# Designing a minibinder against a MarR family regulator

The target was a DNA-binding MarR family transcriptional regulator from Actinomycetes.

Target sequence: MPPTEERAAIVRALQRLTASSQHLADTFAARQGLHPTDLEALLHVMQAETEGTPLTAGALGEALSLTSGSVTGVVDRLVASGHVERRRDAADRRRVLLFHAPEARAVAAEFFAPIGRLSDAVMDTFDDAELATVRRYLEAMTDAVDAARQT

Starting binder sequence: SDDYFDSLTTEELLRRAEQARRMMDRVADRMAERRARGESDDDTYFLLFLLYMIGAIYSKATTRLFRRLAQ

All structures and binding effects described here were computed with a model, and none was measured.

## The faces of binder helices 2 and 3

For binding to the target, Q19M/R26Q/L69Q was predicted to be harmful, so the starting design remained the template, the best design so far and the basis for further edits. In helix 2, binder Q19 had hydrogen-bonded to the backbone of target A63, whereas methionine only rested against target H44 and A63. Binder position 26 left target E51 for a hydrogen bond with target Q47. In helix 3, Q69 stayed against target R149 and added a hydrogen bond to its backbone. Removing a positive charge beside a glutamate may have been costly, but the edits were not separated.

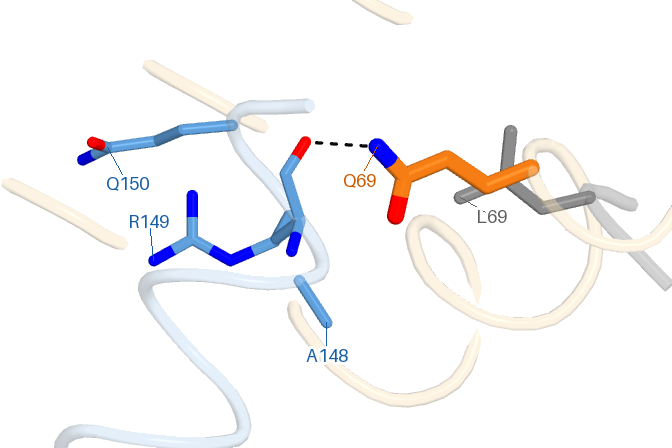
Binder L69Q beside target A148, R149 and Q150, with the old side chain in gray, the new one in orange and target residues in blue. Throughout, dashed lines are the polar contacts of just the one model drawn; some don't hold up in repeat predictions, and the text doesn't count them.

The L48M variant was compared with the template, and its predicted binding was judged better. Both side chains at this helix 3 position lay against target F112. Elsewhere, binder E12 and R15 gained hydrogen bonds to target S65 and the A63 backbone, respectively, while binder M53 lost touch with target L39. Flexible, unbranched methionine may have let the helices settle differently, although its own contact did not explain the gain. L48M was carried forward.

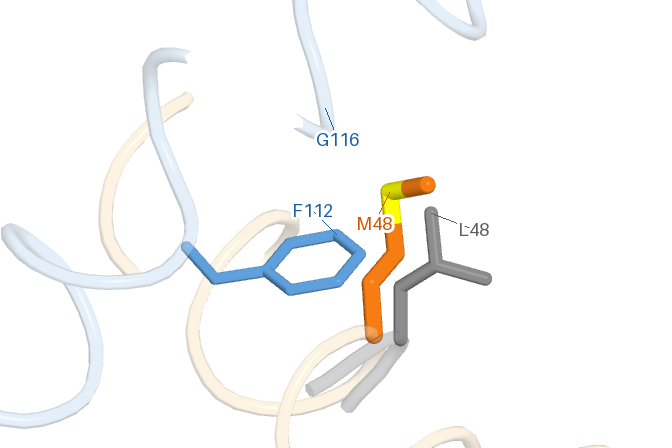
Binder L48M with target F112 and G116.

R16N/F46L/L50F in the binder greatly weakened predicted binding, and the model could no longer place the binder reliably. In the template, binder R16 had formed a salt bridge with target E40, binder F46 had lain against target M46, R105 and A108, and binder L50 had also touched target M46. Asparagine is short and neutral, and the other edits reshaped neighboring hydrophobic side chains. Any of these changes could have been responsible.

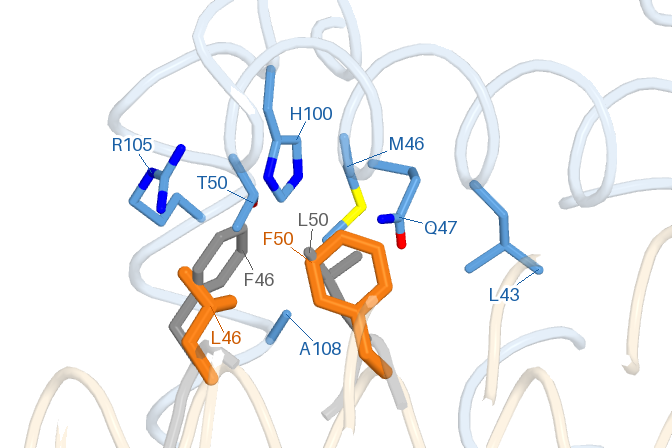
Binder F46L/L50F among target L43, M46, Q47, T50, H100, R105 and A108.

The model suggested that R15K left affinity about where it was. Lysine at this helix 2 position kept the hydrogen bond to target S65 and exchanged the backbone of target A63 for that of E62. Either long, positively charged hydrogen-bond donor seemed to suit this end of a target helix, where backbone carbonyls tend to be exposed. The template kept R15.

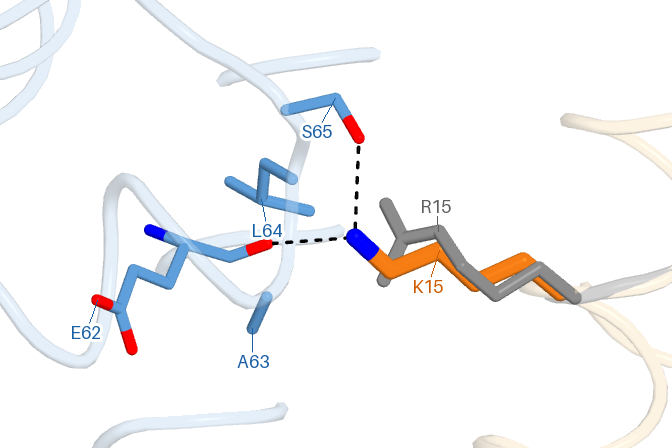
Binder R15K beside target E62, A63, L64 and S65.

## Along binder helix 3

In this model, Y45T/M48E/Y58F appeared to leave the binder far worse at binding the target. Binder Y45 had covered target A113 and G116, but threonine reached only A113. Binder E48 still touched target F112, placing a carboxylate against a hydrophobic ring and near the like charge of target D120. Position 58 gave up only a faint contact with target D146. Lost coverage and charge repulsion were both plausible causes, and the variant was dropped.

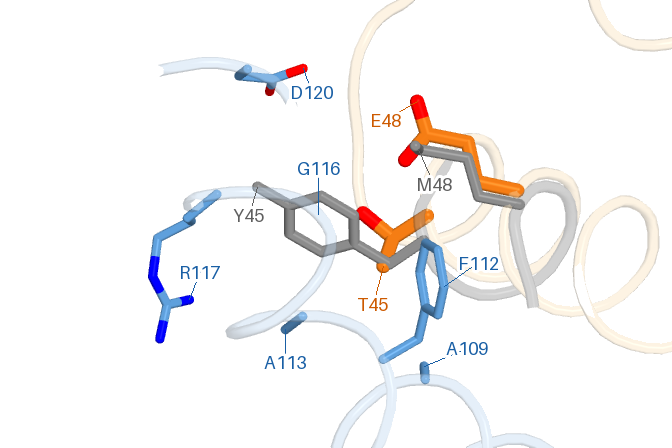
Binder Y45T/M48E facing target A109, F112, A113, G116, R117 and D120.

With F49A/K60Y/L69Q, recognition of the target was expected to deteriorate sharply. Binder F49 had sat among target F28, A108, F111 and F112, and alanine no longer reached F28 or F111. Binder Y60 replaced a salt bridge to target D26 with a hydrogen bond, while Q69 again bonded to the backbone of target R149. Binder M48 and M53 also lost hydrophobic contacts. A cavity in the aromatic cluster was a likely contributor, though F49A was never tried alone.

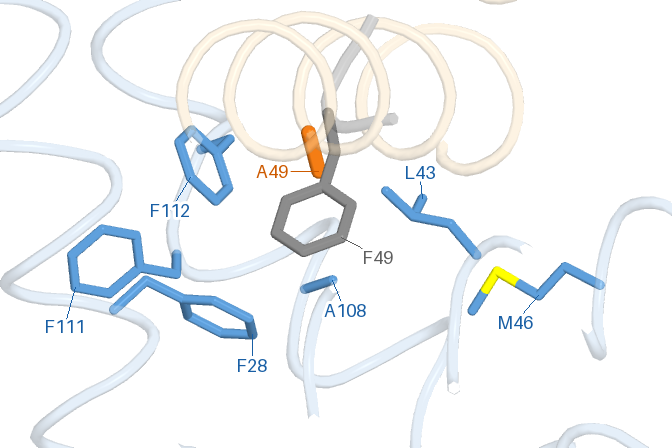
Binder F49A surrounded by target F28, L43, M46, A108, F111 and F112.

For predicted binding, D42E was inconsequential. Binder D42, near the start of helix 3, had only grazed target R105 and A109, and the longer glutamate formed a salt bridge with R105. An exposed ion pair competes with water and restricts flexible side chains, which may explain why it brought no clear gain. The template kept D42.

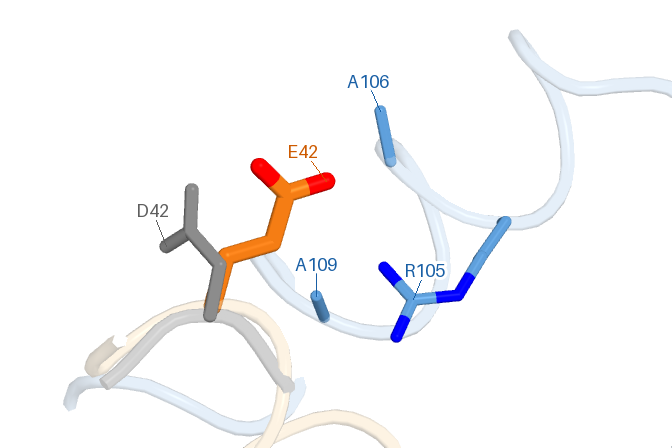
Binder D42E near target R105, A106 and A109.

## Around target E40 and P36

Set against the template, the R16I variant was judged far worse in predicted binding. Binder R16 in helix 2 had paired with target E40 and hydrogen-bonded to the backbone of target L64. Isoleucine could do neither and merely leaned against E40. Binder R15 took up a salt bridge with E40 but lost its hydrogen bond to target S65, as did binder E12. This single edit suggested that position 16 needed a positive charge that its neighbor could not adequately supply. R16 stayed.

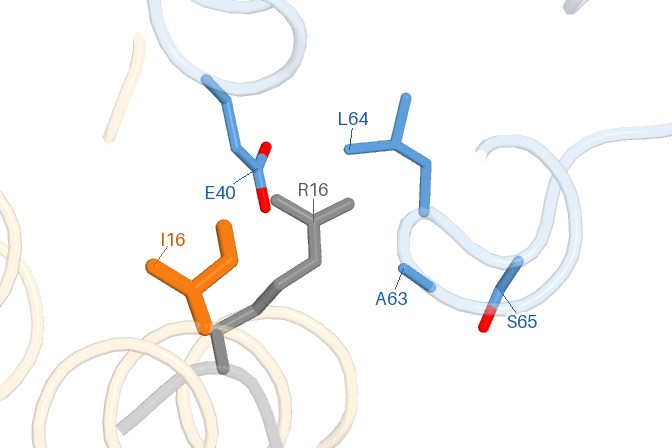
Binder R16I with target E40, A63, L64 and S65.

R16K/Y52I/A61F in the binder strengthened predicted binding. Binder K16 preserved the salt bridge with target E40, though not the contacts with target L64. In helix 3, binder Y52 had hydrogen-bonded to target S21 and lain against L24 and F112, whereas isoleucine only brushed target S21, L24 and A25. Binder F61 made slight contact with target E40 where alanine had made no steady contact at all.

The new contacts arose mostly elsewhere: binder R35 paired with target D120, binder R30 met target E51, and binder F5 met target P36. Removing the bulky tyrosine may have allowed the binder to reseat, but no edit could be credited individually. All three entered the template alongside L48M.

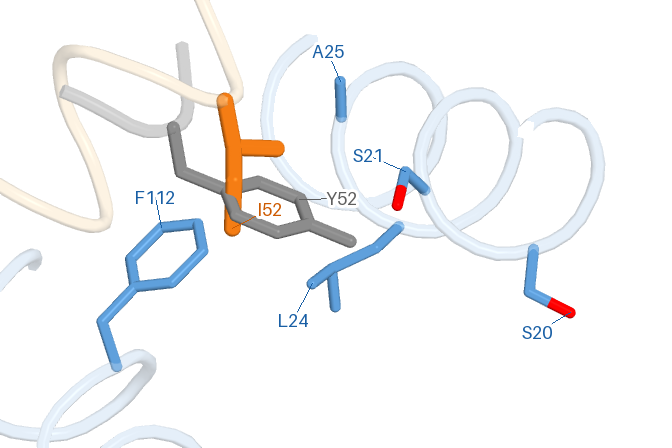
Binder Y52I facing target S20, S21, L24, A25 and F112.

The model suggested that F5Y left affinity essentially unchanged. Both rings at this helix 1 position rested on target P36, a common pairing between aromatic residues and proline. The added hydroxyl found no target partner, and the template kept F5.

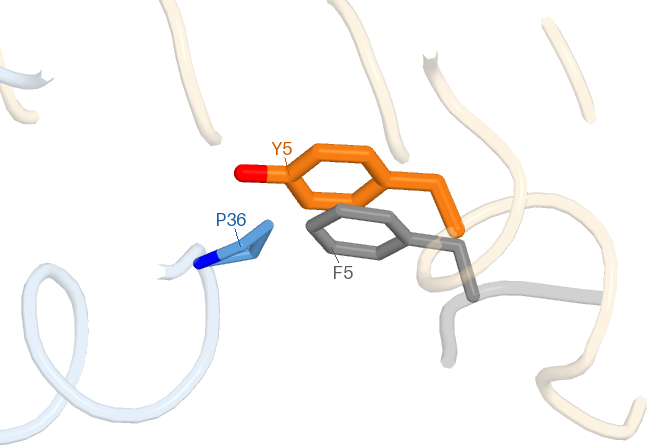
Binder F5Y against target P36.

## Around target G116, D120 and R105

In this model, M48L appeared to leave the binder no better or worse at binding the target. In the current template, binder M48 lay against target I115, G116 and S119 instead of F112, and the restored leucine only grazed G116 and S119. Since L48M had helped earlier, its predicted advantage apparently depended on the surrounding sequence and the way the binder sat. M48 was retained.

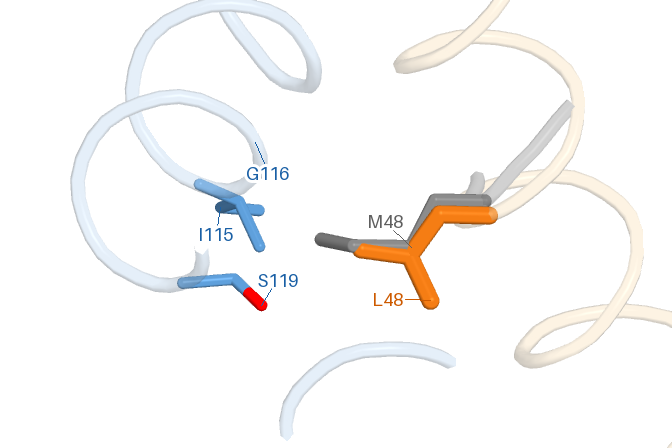
Binder M48L beside target I115, G116 and S119.

Were Y4H/Y45M/M48A made, recognition of the target was expected to fall steeply. Binder Y4 had rested on target P36 and hydrogen-bonded to E40, while histidine scarcely reached target T37. Binder Y45 had spanned target A113, G116, R117 and D120, with a hydrogen bond to D120, but methionine touched only G116. Binder A48 had no steady contact. Glycine leaves a flat patch on a helix that large side chains can cover, so losing bulk at 45 and 48 probably mattered, though the effect of Y4H could not be separated. The template was unchanged.

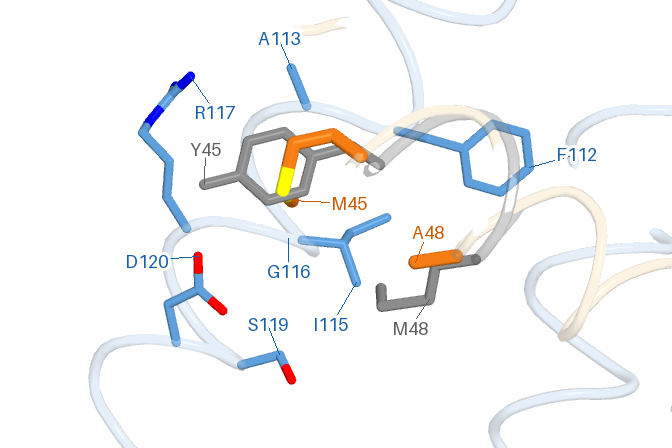
Binder Y45M/M48A along target F112, A113, I115, G116, R117, S119 and D120.

For binding to the target, K16I/S40L/D43Q was predicted to be very harmful, and no dependable bound arrangement emerged. The edits removed the charge that binder K16 offered target E40, the hydroxyl that binder loop residue S40 offered target D120, and the charge that binder D43 offered target R105. Isoleucine at 16 had already been damaging alone, making it a leading suspect without clearing the other edits.

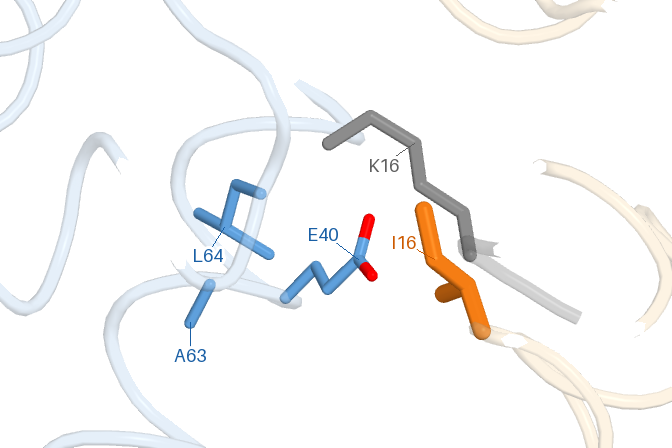
Binder K16I near target E40, A63 and L64.

The D43Y variant was weighed against the template, and its predicted binding was judged about equivalent. Tyrosine at this helix 3 position gave up the salt bridge with target R105 and only skimmed R105 and T50. Together with D42E, this suggested that ion pairs with R105 contributed little, and that the lost charge at 43 was an unlikely main cause of the preceding result. The template kept D43.

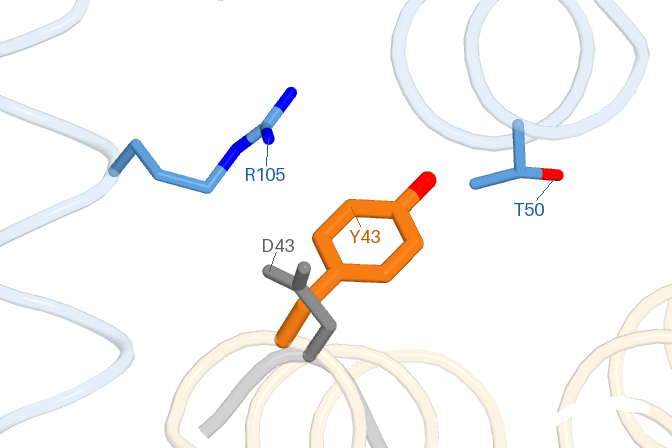
Binder D43Y with target T50 and R105.

## Around target L43

R35H/L47F/I54M in the binder markedly weakened predicted binding and was not kept. Binder R35 in helix 2 had formed a salt bridge with target D120, whereas the shorter, mostly neutral histidine had no steady partner. In helix 3, binder F47 still touched target T50, and binder M54 still touched target L43 and Q47. The lost salt bridge was the clearest change, but the new hydrophobic shapes may also have fitted poorly while keeping the same neighbors.

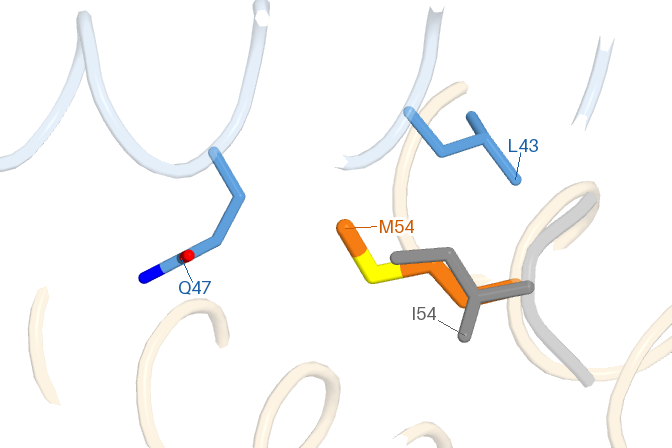
Binder I54M against target L43 and Q47.

The model suggested that M53T left affinity lower than before. Binder M53 had extended from helix 3 into a hydrophobic pocket formed by target A25, F28, L39 and L43, and threonine reached only L43. A short, polar, β-branched side chain probably left the pocket underfilled, and it is also less favorable in a helix. M53 stayed.

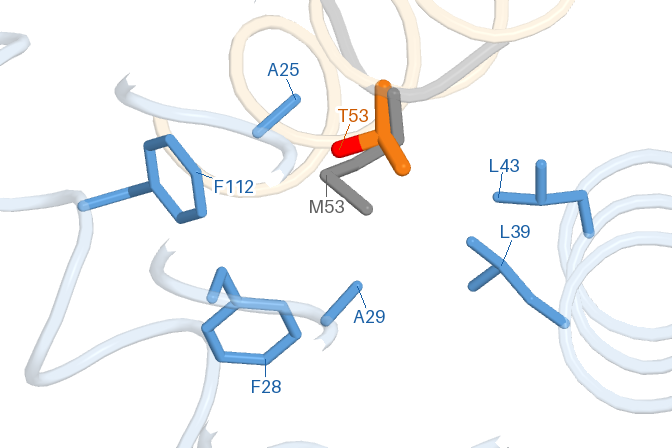
Binder M53T among target A25, F28, A29, L39, L43 and F112.

## The interface as a whole

The best design overall was the R16K/Y52I/A61F variant, which also carried L48M. It was predicted to bind far better than the starting design, and its interface was modelled with confidence.

Final binder sequence: SDDYFDSLTTEELLRKAEQARRMMDRVADRMAERRARGESDDDTYFLMFLLIMIGAIYSKFTTRLFRRLAQ

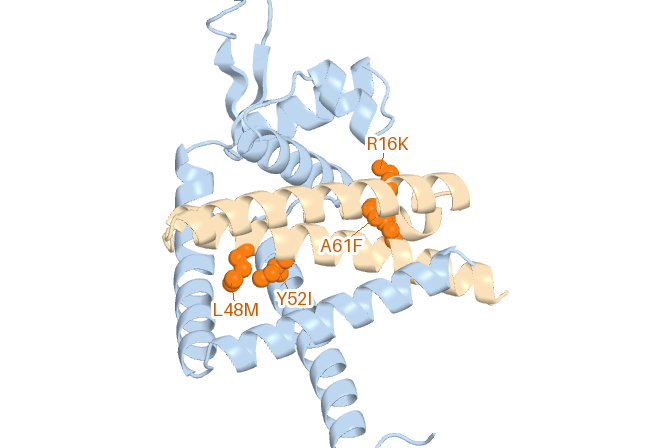
The whole final complex, with the target in pale blue, the binder in pale orange and side chains that differ from the start as orange spheres.

The predictions favored a hydrophobic helix 3 flanked by complementary charges. Single edits gave the clearest support for a positive residue at binder position 16 facing target E40, where both arginine and lysine served, and for a long nonpolar side chain at 53 beside target F28, L39 and L43.

Combined edits gave less certain support for an aromatic ring at binder position 49 against target F28 and F112, tyrosine at 45 and methionine or leucine at 48 near target G116, and the existing hydrophobic residues at 46, 47, 50 and 54. They likewise favored keeping binder Y4 near target P36, and binder R26, R35 and K60 opposite target E51, D120 and D26, respectively. Binder positions 5, 15, 42 and 43 tolerated the substitutions tried.

The predictions argued against removing the charge facing target E40, shrinking the large side chains at binder positions 45, 49 and 53, or placing an acid near target D120. They gave little reason to pursue extra ion pairs with target R105.